Shaping a minibinder against dihydrofolate reductase

The starting design is a helical minibinder of 70 residues, set against dihydrofolate reductase from a Flavobacteriales bacterium.

Target: MIGGRKVGVFAAMSLDGHLAEPNDGLDFLASVQREDEDYGYMAFASRVVGYVVGRRTFDVVTELCGGQFPHAGKWPIYVVTSTASDRSDMDGVTFGSLENLASWLEANTPETQGDGIIWCDGGGQLISALSDQIDEWTLSVVPTLLGAGIPLFREGRPSVRLLAVGAASYDSGLIQLRYTLAP

Starting design: GRDRELPLMKAALRSAAKKYGLSIDELKAFFANPDPDNEEYKKAREVMYVFISQFGLTRKEFLEIVRELR

Modelled complex:
Amino acid sequence: MIGGRKVGVFAAMSLDGHLAEPNDGLDFLASVQREDEDYGYMAFASRVVGYVVGRRTFDVVTELCGGQFPHAGKWPIYVVTSTASDRSDMDGVTFGSLENLASWLEANTPETQGDGIIWCDGGGQLISALSDQIDEWTLSVVPTLLGAGIPLFREGRPSVRLLAVGAASYDSGLIQLRYTLAP
Amino acid sequence: GRDRELPLMKAALRSAAKKYGLSIDELKAFFANPDPDNEEYKKAREVMYVFISQFGLTRKEFLEIVRELR
């Protein structure tokens, strides 16, 4: 929990724990693309009441999407950065420190009653920094060993004990794993 | 739903096409016949995968959005 809100990760990775190829490439996802399958995204997205992302991931996605962040205007967005003082030019997007995240969530997101959740969308540095406060993990494992790449899980994170709550296999070879934070 | 996000997705795809020097028709042709080994269109493929991951699109939904670009 952060700021009294449940926090969830919903992410894809290679079997050897990479979120991207070394050049930030995503071609490894091609093998699991299917015509009518969203791997539970819409079910998860319907629960989201706020969105938290690292500054580098925000900048990469914004650039690839032509200067606009995809979720701007849909959810309250917090971009974690140490250099927050110069960015306020995008509606519904706040730039702030990790230390201010809890108070910002309290002020800017509804309480997570029922199944409501804050989506922590990485990157791996942010997920590692928040790992002991992430309540739910949905990890889509792509059937590929990348051998090298951008790790989803960073060294130096605290050891966190999880409780397995489910797994799903897909025709594509994708396996989705679900965990909760252990008491 | 997706309907609130559709104008944003179309605008972002147009901006990506312009940034990479592709006409809308060229962009449509590339996604109709994708080749993961084609380095010429690597950035366009990255935009597709980012959109799919960020909006949770099926491949069919993404191609329908591309088809409707003007």

All structures and outcomes here are computed; none comes from an experiment.

The binder's helix 1 runs past target M42, K74, C65, G66 and E63. Helix 3 lies across target L26, D27, V61, L64 and P70, while the following loop and helix 4 meet the target loop from R34 to D38. Each trial mutates the parent sequence, the best design so far, and is judged against it.

Trial 1 changes V to I at position 47 and K to R at position 60. Binder V47 rests on target L64, and K60 lies against target E35, backbone bonded to backbone. Would these mutations hurt binding?

Prediction: No, they should help, and both enter the parent sequence. R60 keeps the backbone bond and adds a salt bridge to target D36, while I47 has no lasting contact. Arginine's reach toward the acidic loop is the likelier cause, though the mutations are not separated.

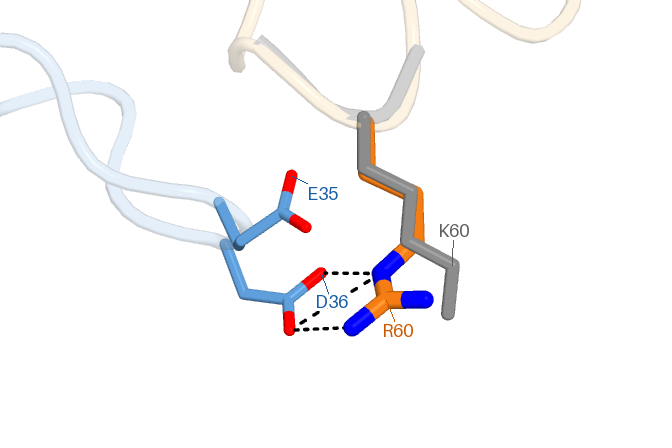
K to R at position 60 beside target E35 and D36, with the old side chain gray, the new one orange and target residues blue. Dashes in these pictures mark polar contacts in a single prediction; only those that persist from model to model count as bonds in the text.

Trial 2 changes L to R at position 8, where the leucine packs against target Q68 and P70. Would you keep this variant or drop it?

Prediction: Drop it; binding suffers. R8 hydrogen-bonds to the backbone of target P70 and A72, but binder R59 loses its backbone bond to target R34. In this setting, the new bonds may not repay the lost leucine packing.

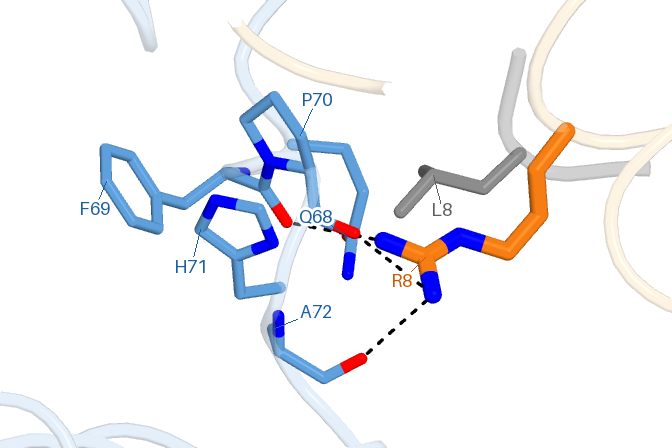
L to R at position 8, with target Q68 through A72.

Trial 3 changes E to N at position 46 and R to Y at position 60. Binder E46 grazes target G25, and R60 pairs with target D36. Is the variant better, worse or tied?

Prediction: Worse, so the parent sequence stays. N46 bonds to the backbone of target L26. Y60 holds on to target E35 but cannot form the D36 salt bridge, which plausibly costs more than N46 earns.

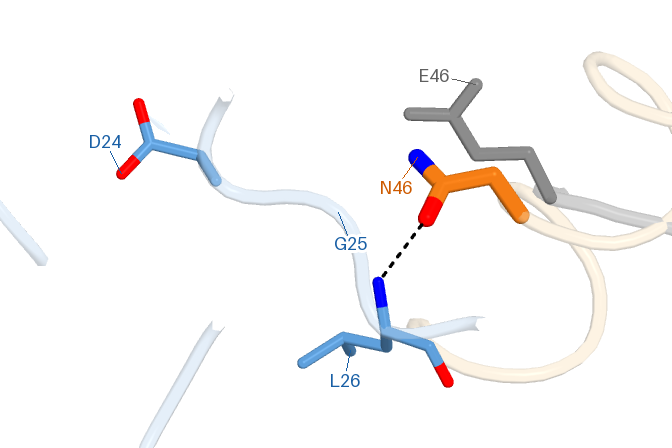
E to N at position 46, with target D24, G25 and L26.

Trial 4 changes G to V at position 56, T to N at position 58 and R to E at position 59. Binder G56 skims target D38 and Y41, T58 bonds to the target's E35 backbone and lies along D36 to D38, and R59 shares a backbone bond with target R34. Should affinity rise or fall?

Prediction: It is expected to fall, and the set is discarded. V56 finds target Y41, M42 and A45, and E59 bonds to target Q33, but N58 loses hold and the binder shifts position. Disturbing the fit along the acidic loop probably does the damage, though no one mutation can be blamed.

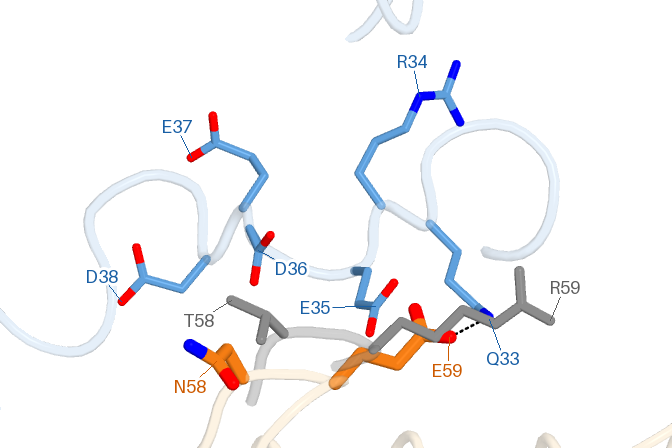
T to N at position 58 and R to E at position 59, with target Q33 through D38.

Trial 5 changes E to R at position 46, Y to N at position 49 and R to K at position 59. Binder E46 is just within reach of target G25, Y49 covers target L26, D27 and A30, and R59 bonds to the backbone of target R34. Good idea or bad idea?

Prediction: Good idea; modelled affinity rises, and all three carry forward. N49 still touches target L26 and hydrogen-bonds to D27 and Q33. R46 hovers near target N23 to G25, and K59 preserves the backbone bond. Hydrogen bonding and a switch to positive charge may both suit this patch, with its acidic D24 and D27.

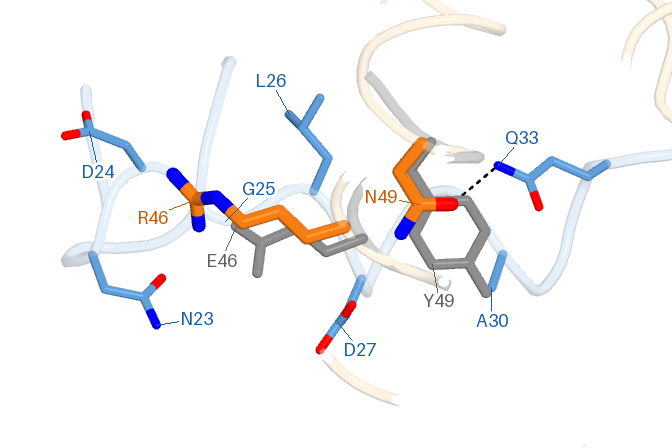
Y to N at position 49 and E to R at position 46, with target N23 through D27, A30 and Q33.

Trial 6 changes I to E at position 52 and Q to M at position 54. Binder I52 leans on target Q33, while Q54 touches target V61 and makes a backbone hydrogen bond with H71. Would this weaken the grip?

Prediction: Yes, it is predicted to, and neither is kept. E52 gains a bond to target Q33, and M54 packs on target V61 and P70, but the H71 bond disappears. The site around position 54 may need a polar group as well as bulk.

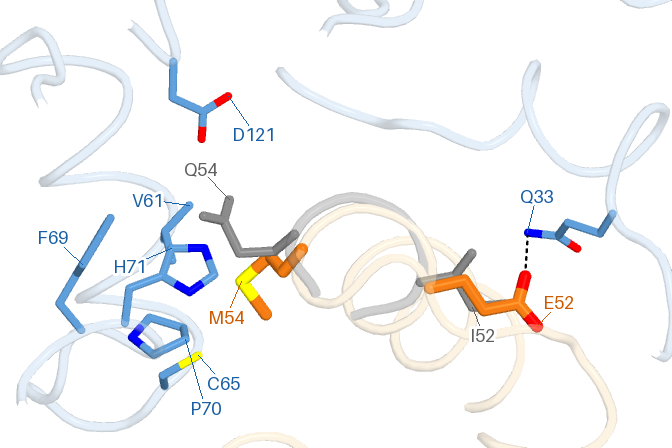
I to E at position 52 and Q to M at position 54, with target Q33, V61, P70 and H71.

Trial 7 changes A to D at position 11 and A to I at position 12. Binder A11 brushes target Q68, and A12 sits on target C65. Keep or drop?

Prediction: Keep both; computed binding improves. I12 spans target C65 and Q68, and binder S15 gains a hydrogen bond to that same Q68. D11 remains peripheral, so the larger hydrophobic side chain at 12 is the more plausible contributor.

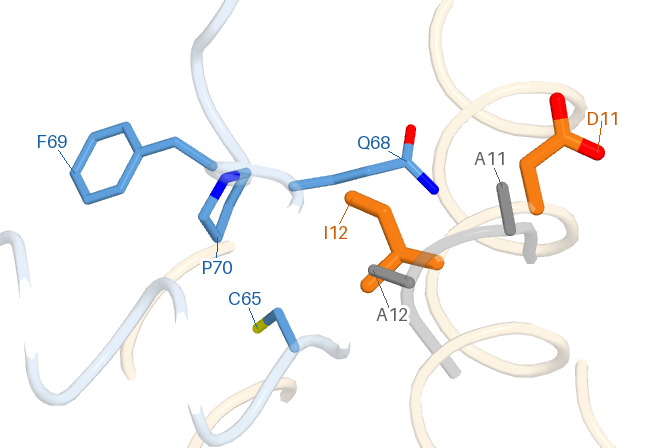
A to D at position 11 and A to I at position 12, with target C65, Q68, F69 and P70.

Trial 8 changes Y to F at position 20 and N to D at position 49. Binder Y20 lies on target L64, and N49 touches target L26 and bonds to D27 and Q33. Better, worse or tie?

Prediction: About a tie, leaving the parent sequence in place. F20 packs as tyrosine did. D49 keeps the bond to target Q33 but puts a negative charge beside target D27, which loses its salt bridge with binder R45. The contacts don't explain why this costs so little.

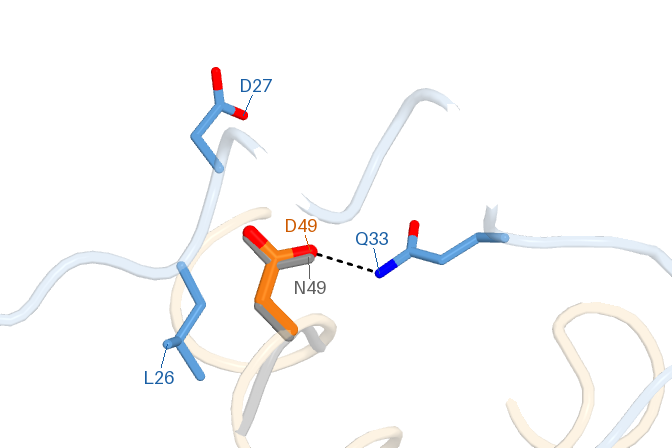
N to D at position 49, with target L26, D27 and Q33.

Trial 9 changes L to R at position 8 in the current parent sequence, where the leucine only grazes target Q68, P70 and A72. Is that affinity-enhancing or affinity-reducing?

Prediction: It is expected to be enhancing, and R8 is adopted. Arginine bonds to the backbone of target F69, P70 and A72. Unlike in trial 2, the leucine has little packing to give up, perhaps because binder I12 now sits against target Q68. A mutation's worth can depend on its neighbours.

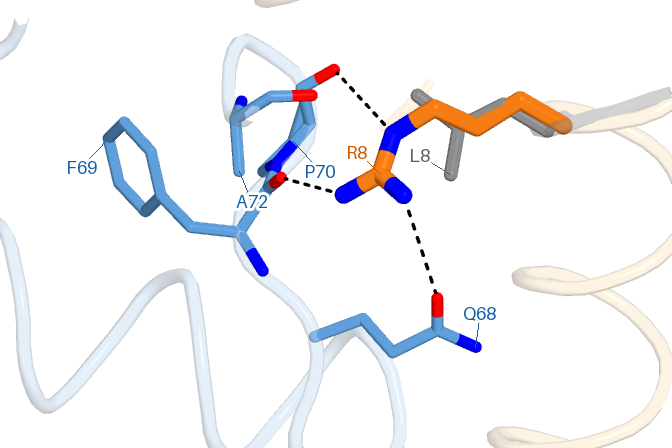
L to R at position 8, with target Q68, F69, P70 and A72.

Trial 10 changes L to K at position 63, where the leucine has no lasting contact with the target. Is this a good move for binding?

Prediction: A good one; modelled affinity rises, and K63 stays. It forms a salt bridge with target E35, and binder K59 settles against target R34 and E35. A leucine that offered the target little becomes a charge complementary to the acidic loop, the likely source of the gain.

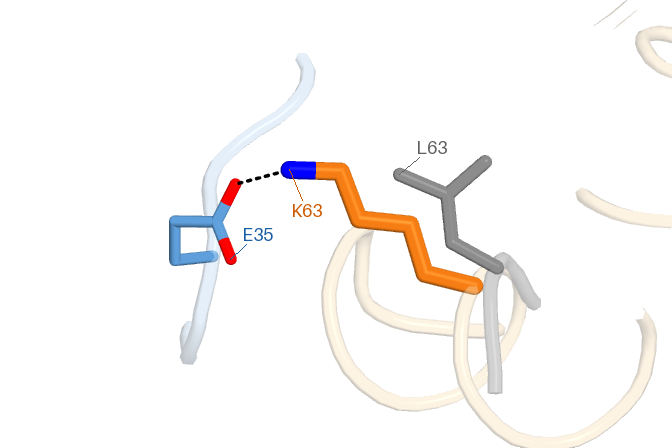
L to K at position 63, with target E35.

Trial 11 changes R to H at position 60 and K to Y at position 63. The old residues form salt bridges with target D36 and E35, respectively. Would binding suffer?

Prediction: Yes, it should, so the pair is set aside. H60 retains the backbone bond to target E35, Y63 makes no regular contact, and both salt bridges vanish. As in trial 3, the loop seems to prefer long, positive side chains to largely neutral rings.

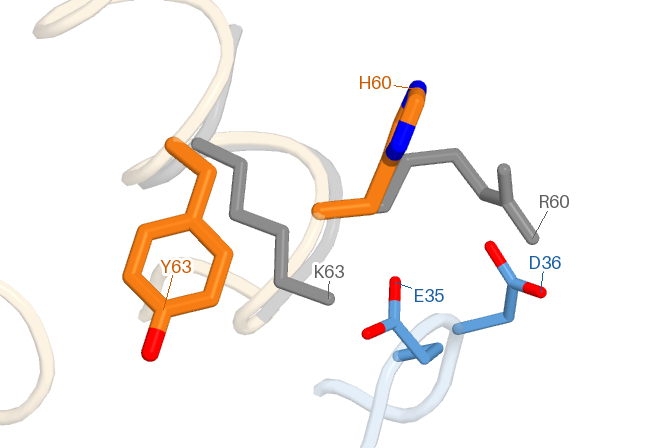
R to H at position 60 and K to Y at position 63, with target E35 and D36.

Trial 12 changes I to D at position 12, where isoleucine nestles among target C65, Q68 and P70. Does this variant stay or go?

Prediction: It goes; computed binding suffers greatly. D12 scarcely reaches those residues, and binder S15 loses its bond to target Q68. A short, charged side chain probably leaves the site unfilled and is costly to pull out of water.

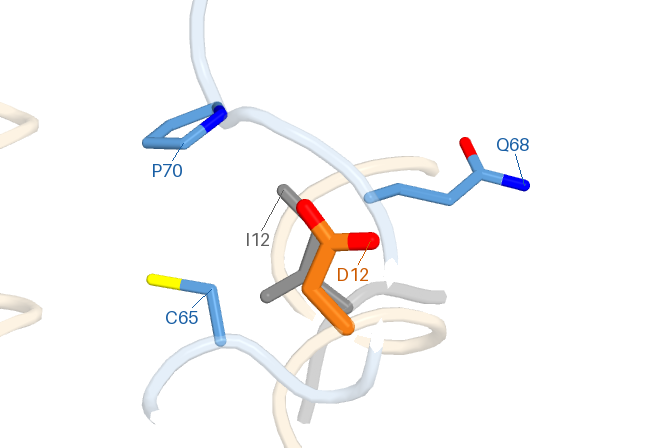
I to D at position 12, with target C65, Q68 and P70.

Trial 13 changes I to Y at position 47, where the isoleucine only brushes target L64. Would you tag it better, worse or tie?

Prediction: Worse, and I47 remains. Y47 does pack against target L64, and new contacts appear elsewhere, so the contacts don't account for the decline. More touching need not mean tighter predicted binding.

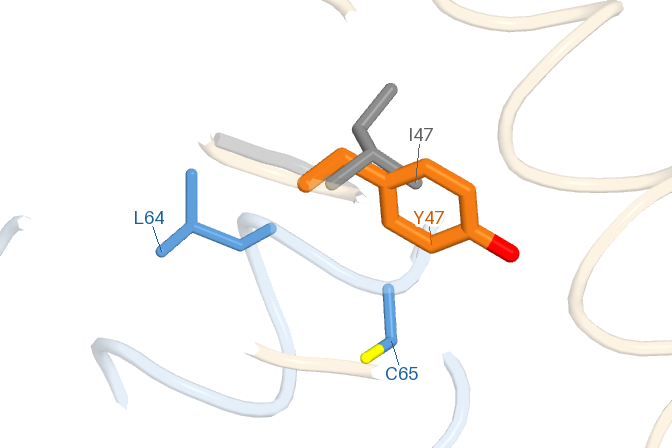
I to Y at position 47, with target L64 and C65.

Trial 14 changes S to K at position 53, where serine makes glancing contact with target L26 and Y41. Should affinity go up or down?

Prediction: Neither, to any real degree, and the parent sequence is unchanged. K53 lies against target L26 and L29 but finds no salt bridge. The extra packing may simply offset the cost of placing a charge beside leucines.

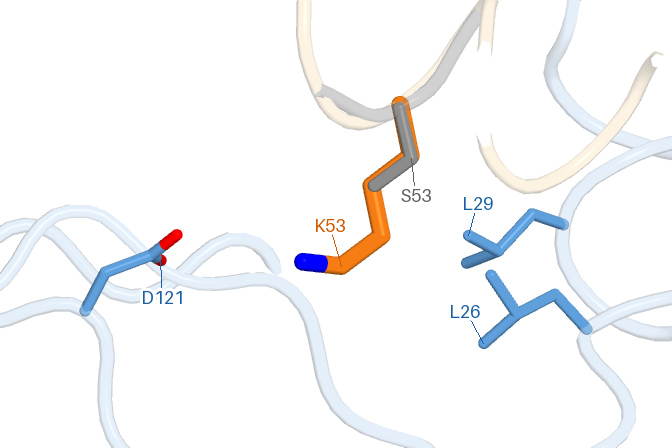
S to K at position 53, with target L26, L29 and D121.

Trial 15 changes I to K at position 12, again replacing the residue that packs on target C65, Q68 and P70. Good idea or bad?

Prediction: Bad idea; modelled binding drops sharply, and I12 stays. K12 reaches target Q68 and P70 but not C65. Binder R8 loses its bond to target F69, and S15 its bond to target Q68. With either charge faring so poorly, the site appears to want hydrophobic bulk.

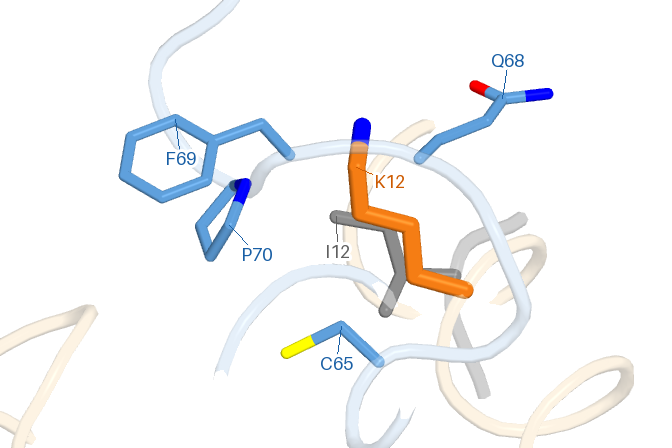
I to K at position 12, with target C65, Q68, F69 and P70.

Trial 16 changes A to G at position 16, Y to F at position 20 and F to V at position 51. Binder A16 rests on target C65, Y20 skims target E63 and L64, and F51 has no consistent target contact. Would these hurt?

Prediction: No, they should help, and all three join the parent sequence. F20 packs on target E63 and L64, G16 barely meets the target, and V51 makes no lasting contact. Smaller side chains may let helix 1 settle better, but F20 was part of a tie in trial 8, and the credit cannot be assigned.

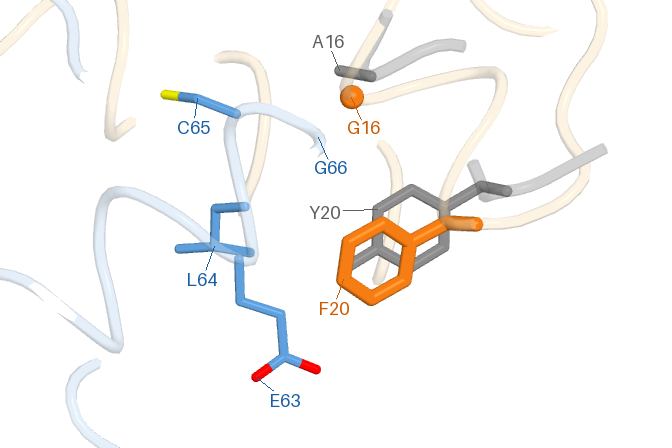
A to G at position 16 and Y to F at position 20, with target E63 through G66.

Trial 17 changes R to W at position 2, where arginine pairs with target D38 and lies on M42. Would you keep it?

Prediction: Drop it; computed binding weakens. W2 holds neither contact. Tryptophan has no charge to offer the aspartate, and its rigid ring apparently finds no alternative resting place.

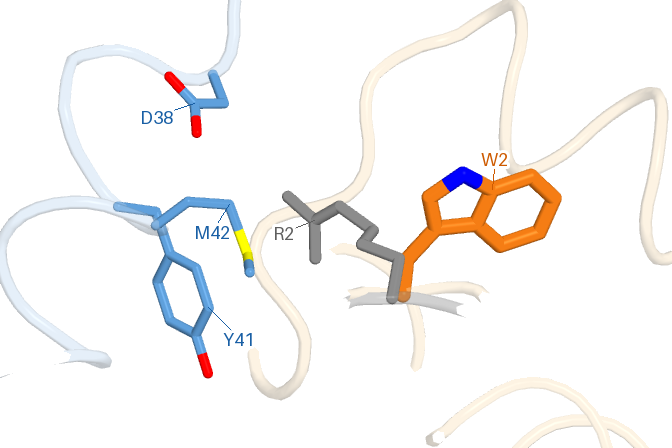
R to W at position 2, with target D38, Y41 and M42.

Trial 18 changes R to H at position 2 and I to T at position 47. Binder R2 engages target D38 and M42, while I47 lightly touches target L64. Better, worse or tie?

Prediction: Worse, so neither is carried forward. H2 keeps target M42 but loses the salt bridge, and T47 bonds to the backbone of target L64. The lost charge pair would fit trial 17, although T47 may share the blame.

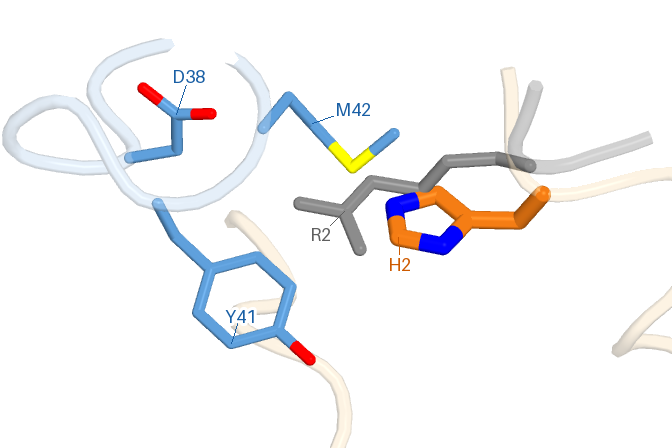
R to H at position 2, with target D38, Y41 and M42.

The best design overall comes from trial 16. It is predicted to bind far better than the start, with a confidently modelled interface.

Final design: GRDRELPRMKDILRSGAKKFGLSIDELKAFFANPDPDNEEYKKARRIMNVVISQFGLTKREFKEIVRELR

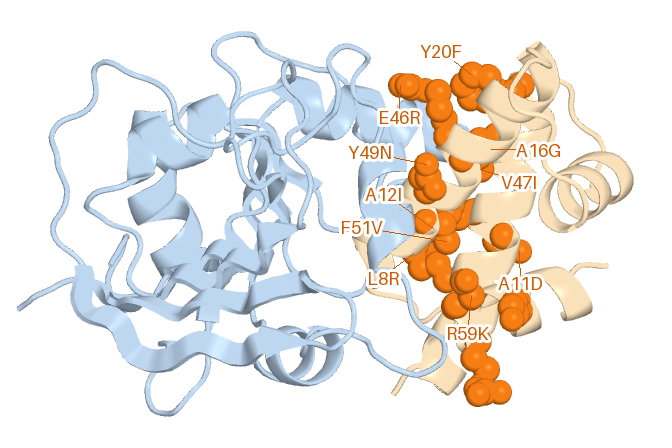
The final complex, with the target pale blue, the binder pale orange and side chains that differ from the start as orange spheres.

What does this target want? The predictions favor a hydrophobic side chain such as isoleucine at binder position 12, against target C65, Q68 and P70. With that in place, they favor arginine at 8 to bond with the neighbouring target backbone. They also favor long, positive side chains around the acidic loop: binder R2 for target D38, R60 for D36 and K63 for E35.

The best model also uses binder F20 and V50 to pack around target L64, and R45 and N49 to engage target D27. Binder Q54 hydrogen-bonds to target H71, and T58 fits along the acidic loop. Support for these is less direct, since none is tested alone.

The predictions argue most strongly against charge at binder position 12. They also disfavor swapping the positive residues at 2, 60 and 63 for rings, putting tyrosine at 47, and remodelling positions 56, 58 and 59 together.